Scientist: The target is a hemerythrin domain-containing protein from a Deltaproteobacteria bacterium.

Target sequence: MTIFELLARKHGEIDALFHQTHDALAASPDQARTWFDLLSANLIACMRAENAVVYPRFAHLAGLEDEVIQAIREHDRIEQAVNHLRLVPLTQDAWQGALTRLQVMVTNHVETEDWILFPVACLRLSTAEATKIGEEFAAYEPIAASVASPSITYDMEARCDLEWRAPAPTRFETAPPTVLIEHAA

Starting binder: DDLEEEYLEAAKEFKELYLRLRPIGYTSDGREEYEEFKRAFNEVRERLQELFEELLKEKEEDEDDQ

Colleague: All the structures and binding effects we discuss are computed predictions, not measurements.

Scientist: What do Gln49Leu and Leu56Val do in the binder's second helix?

Colleague: Computed binding stays about level, so the starting design remains the template. Leu49 keeps glutamine's contact with the target's Leu180 and adds Trp115 and Pro177. Val56, though shorter than leucine, still reaches the target's Ile181.

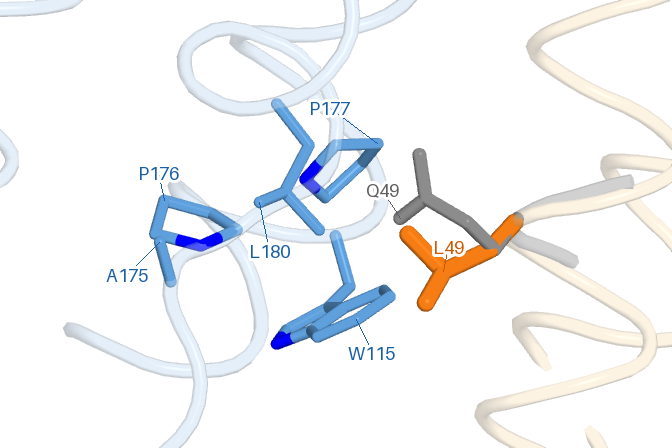
Gln49Leu near the target's Trp115, Pro177 and Leu180, with the old side chain gray, the new one orange and target residues blue. These views use one predicted model apiece and draw its polar contacts as dashes; the text goes by what most predictions agree on, which may be fewer bonds.

Scientist: What about Tyr26Met in the binder's loop, with Phe52Gln in its second helix?

Colleague: That ranks far lower, with no reliable placement on the target. Tyr26 originally touches the target's Pro167, while Phe52 nestles among Pro119, Cys122, Leu123, Pro177, Thr178 and Ile181. Polar glutamine probably suits that largely nonpolar patch poorly, though the loop substitution may contribute.

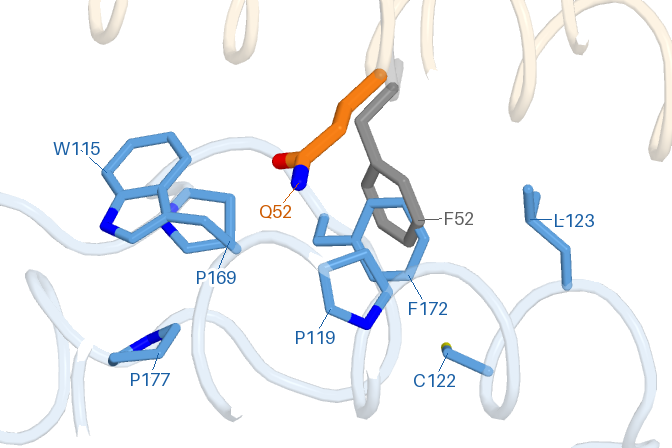
Phe52Gln beside the target's Pro119, Cys122, Leu123 and Pro177.

Scientist: And Leu8Asn in the first helix, with Gln49Arg?

Colleague: The pair is predicted to bind worse. Asn8 loses leucine's faint contact with the target's Val120, and Arg49 leaves the target's Leu180 and only grazes Trp115. Both lose a little nonpolar contact, which may be the cost.

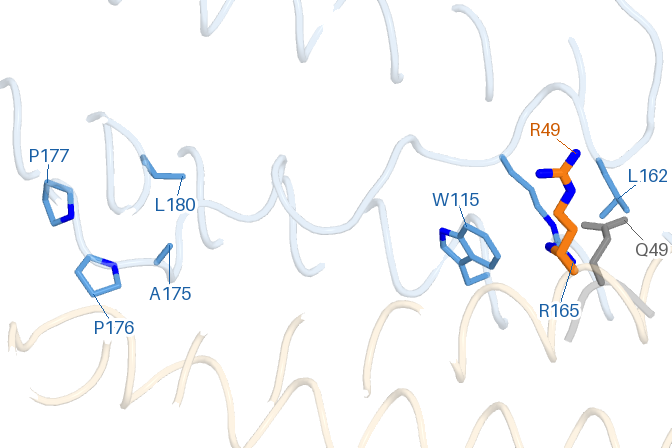
Gln49Arg near the target's Trp115 and Leu180.

Scientist: How do Lys15Asn and Lys59Phe fare, one in each helix?

Colleague: Computed binding goes down sharply, and the binder's position becomes uncertain. In the template, Lys15 rests on the target's Ile116, while Lys59 lies against Leu123 and hydrogen-bonds to the backbone of Cys122 and Leu125. A phenylalanine side chain cannot donate those bonds, a plausible part of the loss.

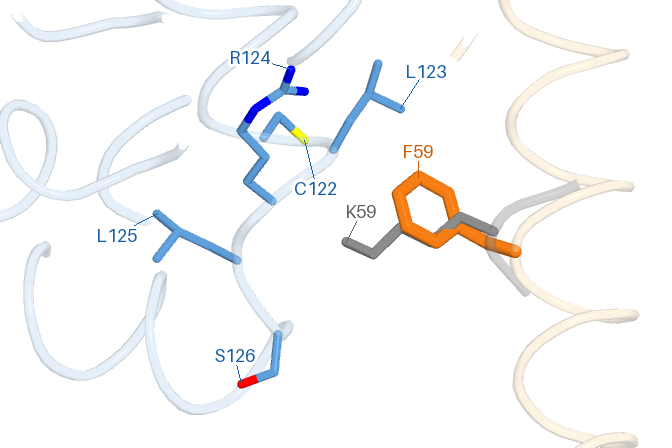
Lys59Phe, laid onto the earlier design's pose, beside the target's Cys122, Leu123 and Leu125.

Scientist: Next are Lys12Tyr in the first helix and Phe41Tyr in the second.

Colleague: This design ranks higher and becomes the template. Lys12 has no stable partner, whereas Tyr12 lies against the target's Ile116. Position 41 trades packing against the target's Phe172 for light contact with Glu111 and Thr170. Covering Ile116 with a ring may help, but the binder also shifts, and neither substitution is tested alone.

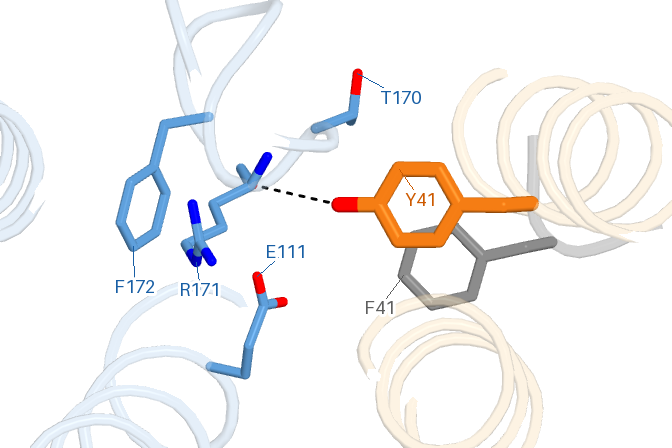
Phe41Tyr among the target's Glu111, Thr170 and Phe172.

Scientist: What follows from Ala11Val and Arg22His, both in the first helix?

Colleague: A far lower rank. Val11 touches the target's Ile116 as alanine does. His22 hydrogen-bonds to the target's Asn108 and touches Trp164, where this template's Arg22 has no lasting contact. But despite gains elsewhere, the binder's Tyr7 loses the target's Trp115 backbone and Pro119, and Tyr12 loses Ile116. Bulkier valine may disturb the close fit.

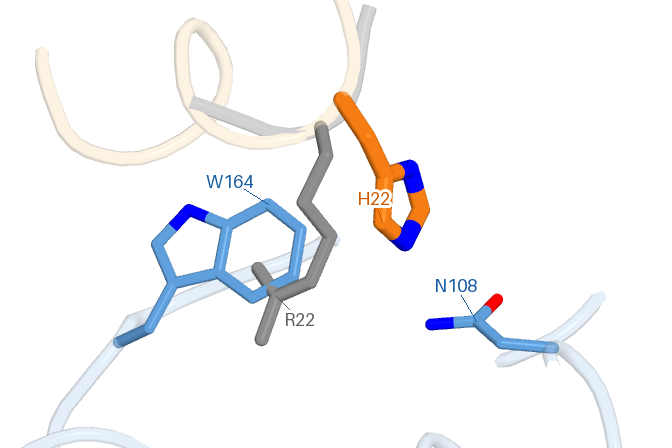
Arg22His by the target's Asn108 and Trp164, with the old binder laid onto the new pose.

Scientist: And Glu4Arg with Leu21Met, in the same helix?

Colleague: They are predicted to bind much worse. Glu4's salt bridge to the target's Arg124 disappears, and the binder shifts, taking its Ala11 off the target's Ile116. Neither residue at 21 holds a target contact, so putting a positive charge near Arg124 is the likelier cause.

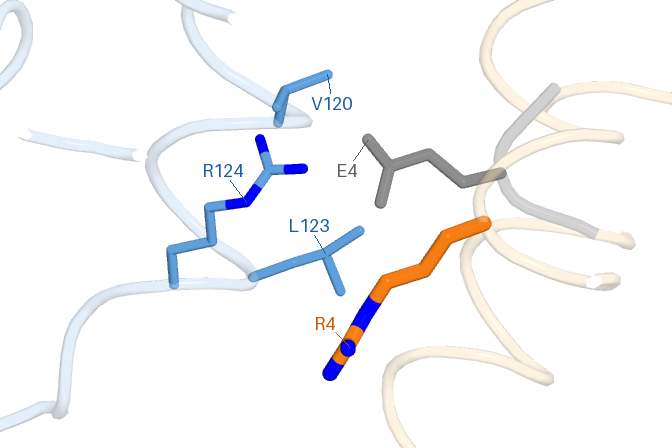
Glu4Arg near the target's Arg124.

Scientist: What happens with Tyr7Asn and Arg22Asn?

Colleague: Computed binding goes down steeply, and no dependable pose emerges. The binder's Tyr7 normally hydrogen-bonds to the target's Trp115 backbone and rests on Pro119. Asparagine is probably too short to do both. Arg22 has no stable contact to lose, which points toward position 7 without proving it.

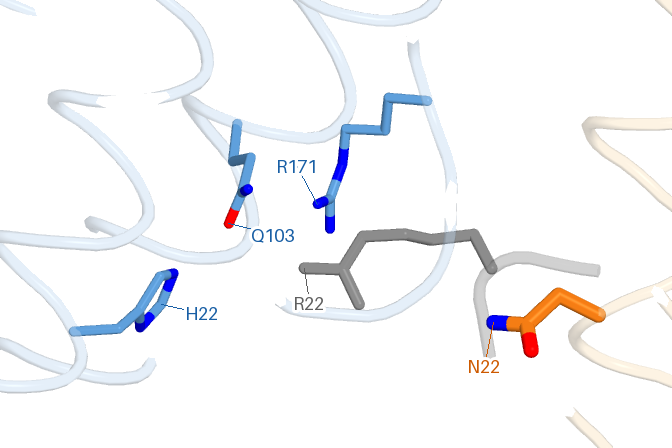
Arg22Asn, laid onto the earlier design's pose, near the target's His22, Gln103 and Arg171.

Scientist: The next trial pairs Phe14Tyr in the first helix with Tyr41His.

Colleague: It ranks about the same, and the template stays. Tyr14 keeps phenylalanine's contact with the target's Trp115 and adds a hydrogen bond to Glu111. His41 loses tyrosine's slight contacts, and the binder shifts. The effects might cancel, or both might be small.

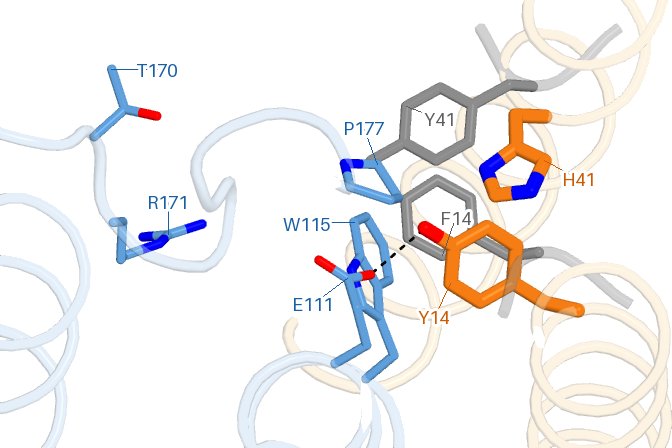
Phe14Tyr and Tyr41His near the target's Glu111, Trp115 and Thr170.

Scientist: What about Ala11Gly, with Tyr34Val in the second helix?

Colleague: Computed binding goes down. Without alanine's methyl group, Gly11 hardly reaches the target's Ile116, and the binder's Tyr12 loses that residue as the pose moves. Val34 gives up tyrosine's slight touch on the target's Pro169. Glycine also tends to destabilize helices, so alanine may suit position 11 better than either glycine or valine.

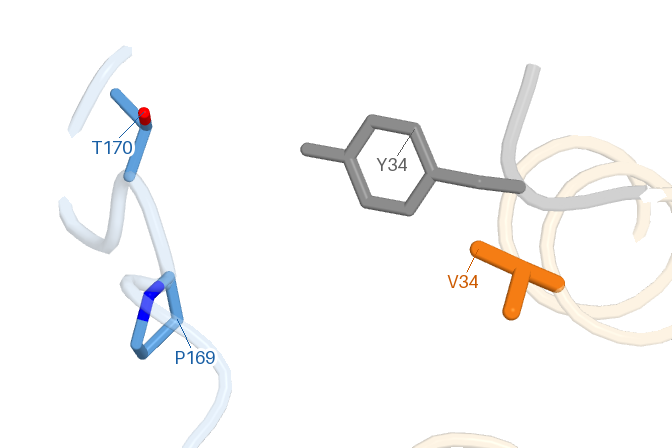
Tyr34Val beside the target's Pro169 and Thr170.

Scientist: And Lys59Phe paired with Lys15Val?

Colleague: This variant ranks much lower. Phe59 loses lysine's backbone hydrogen bonds and just brushes the target's Leu123. In this template Lys15 hydrogen-bonds to the target's Thr112, which valine's side chain cannot do. Val15 meets Ile116 instead, while the binder shifts and its Ala11 loses that contact. Either lysine could matter.

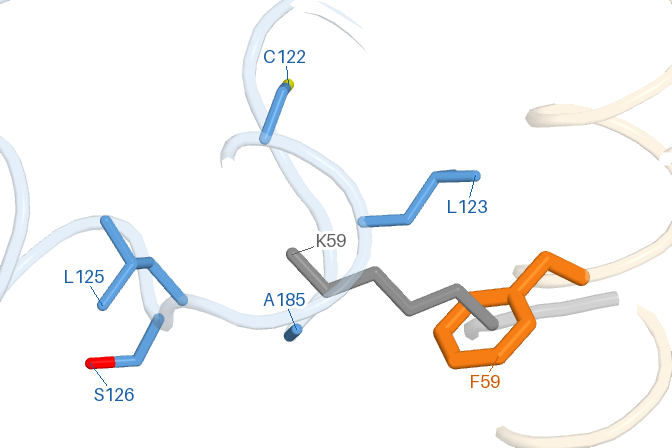
Lys59Phe near the target's Cys122, Leu123 and Leu125.

Scientist: How does the binder take Tyr7Trp with Lys59Leu?

Colleague: It is predicted to bind far worse, and cannot be placed with confidence. Tryptophan lacks the hydroxyl that Tyr7 can offer the target's Trp115 backbone, and leucine lacks the amine that Lys59 offers Cys122 and Leu125. Nonpolar bulk seems a poor replacement for these bonds, though the two effects cannot be separated.

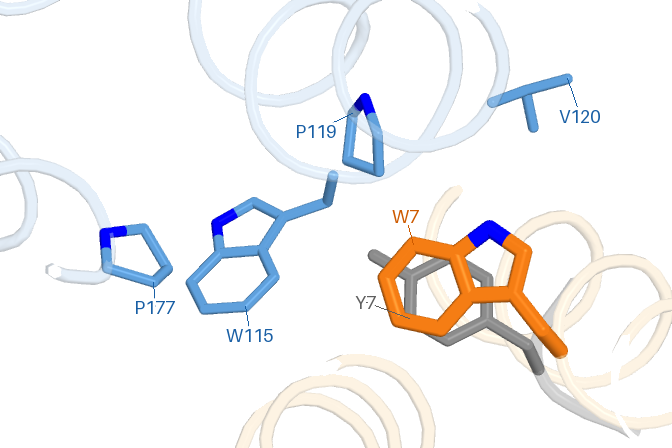
Tyr7Trp beside the target's Trp115 and Pro119.

Scientist: What do Lys15Thr and, in the second helix, Leu55Ile do?

Colleague: Computed binding goes down a long way. Thr15 trades the bond to the target's Thr112 for contact with Ile116, while Ile55 touches Leu123 as leucine does. The binder shifts: its Ala11 leaves the target's Ile116, and its Lys59 bonds to the backbone of Leu123 instead of Cys122 and Leu125. The echo of Val15 suggests that short, branched side chains at 15 unsettle the fit.

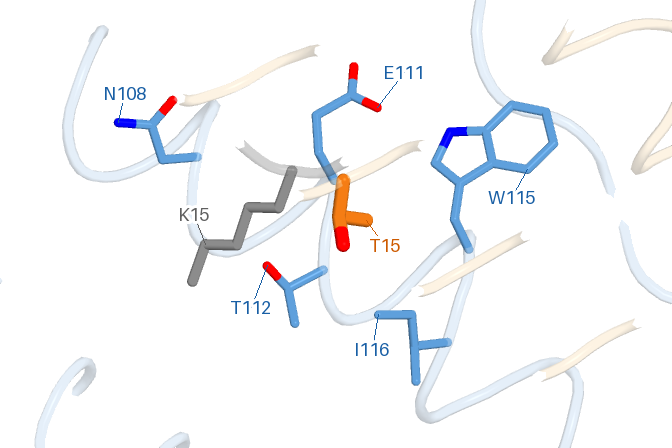
Lys15Thr near the target's Thr112 and Ile116.

Scientist: Then Tyr18Arg and Leu48Phe, one in each helix?

Colleague: The design ranks far lower. Arg18 gains a salt bridge to the target's Glu111 but loses tyrosine's contact with Thr107. Phe48 lies against the target's Trp115, as leucine does, and the pose shifts. The larger ring might crowd Trp115, but the contacts do not clearly explain the drop.

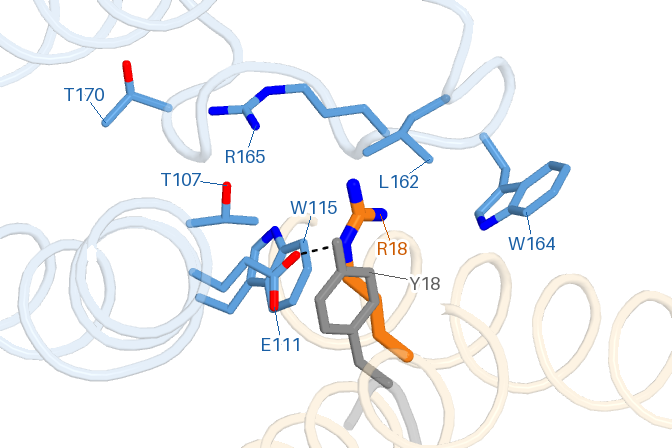
Tyr18Arg beside the target's Thr107 and Glu111.

Scientist: What about Phe14Lys, with Arg45Lys in the second helix?

Colleague: They are predicted to bind better, and both enter the template. Lys14 keeps the contact with the target's Trp115 and adds a salt bridge to Glu111. Lys45 also stays on Trp115, exchanging arginine's hydrogen bond to the target's Thr174 for a salt bridge to Glu173. Lysine plausibly suits both spots because its hydrocarbon stem can cover the ring while its charged tip reaches a glutamate. The binder shifts too, and its Tyr18 gains a hydrogen bond to the target's Thr107.

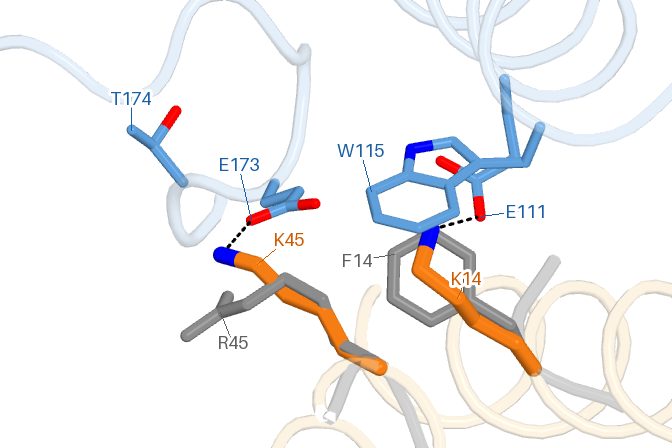
Arg45Lys and Phe14Lys among the target's Glu111, Trp115, Glu173 and Thr174.

Scientist: And Tyr18Leu with Arg22Gln?

Colleague: Computed binding goes up, so both are carried forward. Leu18 gives up tyrosine's hydrogen bonds and its contacts with the target's Phe172 and Glu173, settling against Thr107 and Glu111. Gln22 keeps the contact Arg22 now has with the target's Val104 and adds a hydrogen bond to Asn108. As the pose adjusts, the binder's Tyr7 packs against Trp115, and its Lys14 and Lys15 against Glu111. The first helix may simply sit more snugly.

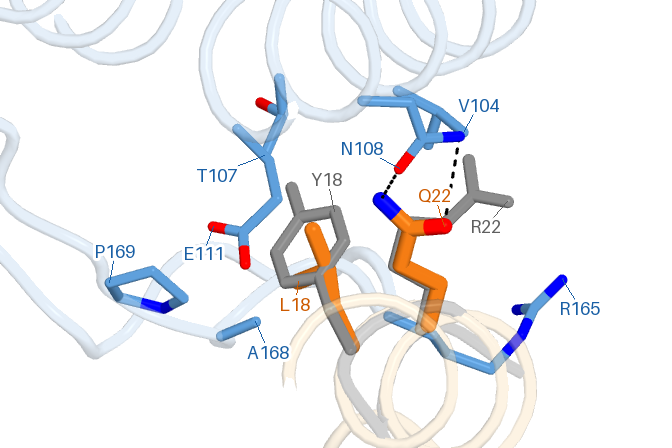
Tyr18Leu and Arg22Gln by the target's Val104, Thr107, Asn108 and Glu111, with the old binder laid onto the new pose.

Scientist: Which design comes out best overall?

Colleague: That last one, carrying Lys12Tyr, Phe14Lys, Tyr18Leu, Arg22Gln, Phe41Tyr and Arg45Lys. It is predicted to bind far better than the start, with a confidently modelled interface.

Final binder: DDLEEEYLEAAYEKKELLLRLQPIGYTSDGREEYEEFKRAYNEVKERLQELFEELLKEKEEDEDDQ

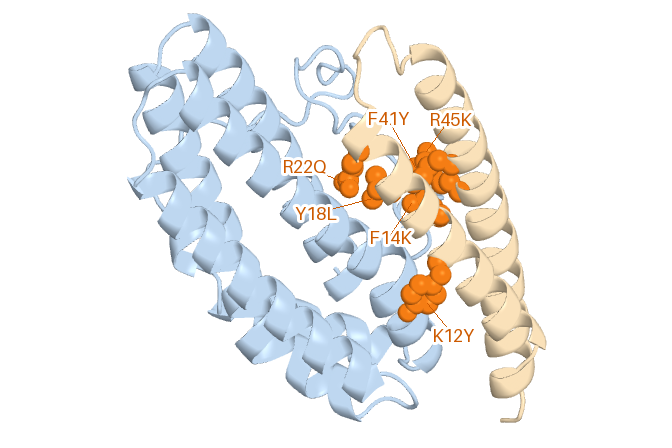
The final complex, with the target pale blue, the binder pale orange and side chains that differ from the start as orange spheres.

Scientist: So what does this target want from a binder?

Colleague: The predictions favor nonpolar cover for its Trp115, Ile116, Pro119 and Leu123, edged with well-placed polar partners. On the binder, that means a small Ala11 and aromatic Tyr12 against Ile116, Leu48 and the stems of Lys14 and Lys45 against Trp115, and Phe52 and Leu55 around Leu123. Tyr7 and Lys59 supply hydrogen bonds to the target's backbone.

They also favor an acidic binder residue at 4 for the target's Arg124, a lysine at 14 for Glu111 and another at 15 for Thr112. A compact Leu18 covers the target's Thr107, and Gln22 offers an amide to Asn108.

The substitutions to avoid are charge reversal at 4, resizing 11, shortening 15, putting a polar residue at 52, and replacing Tyr7 or Lys59, although each lesson comes from paired substitutions. An added bond is not enough, since designs with His22 or Arg18 gain one yet rank far lower. The predictions favor new contacts that leave the binder's Tyr7, Ala11 and Lys59 seated.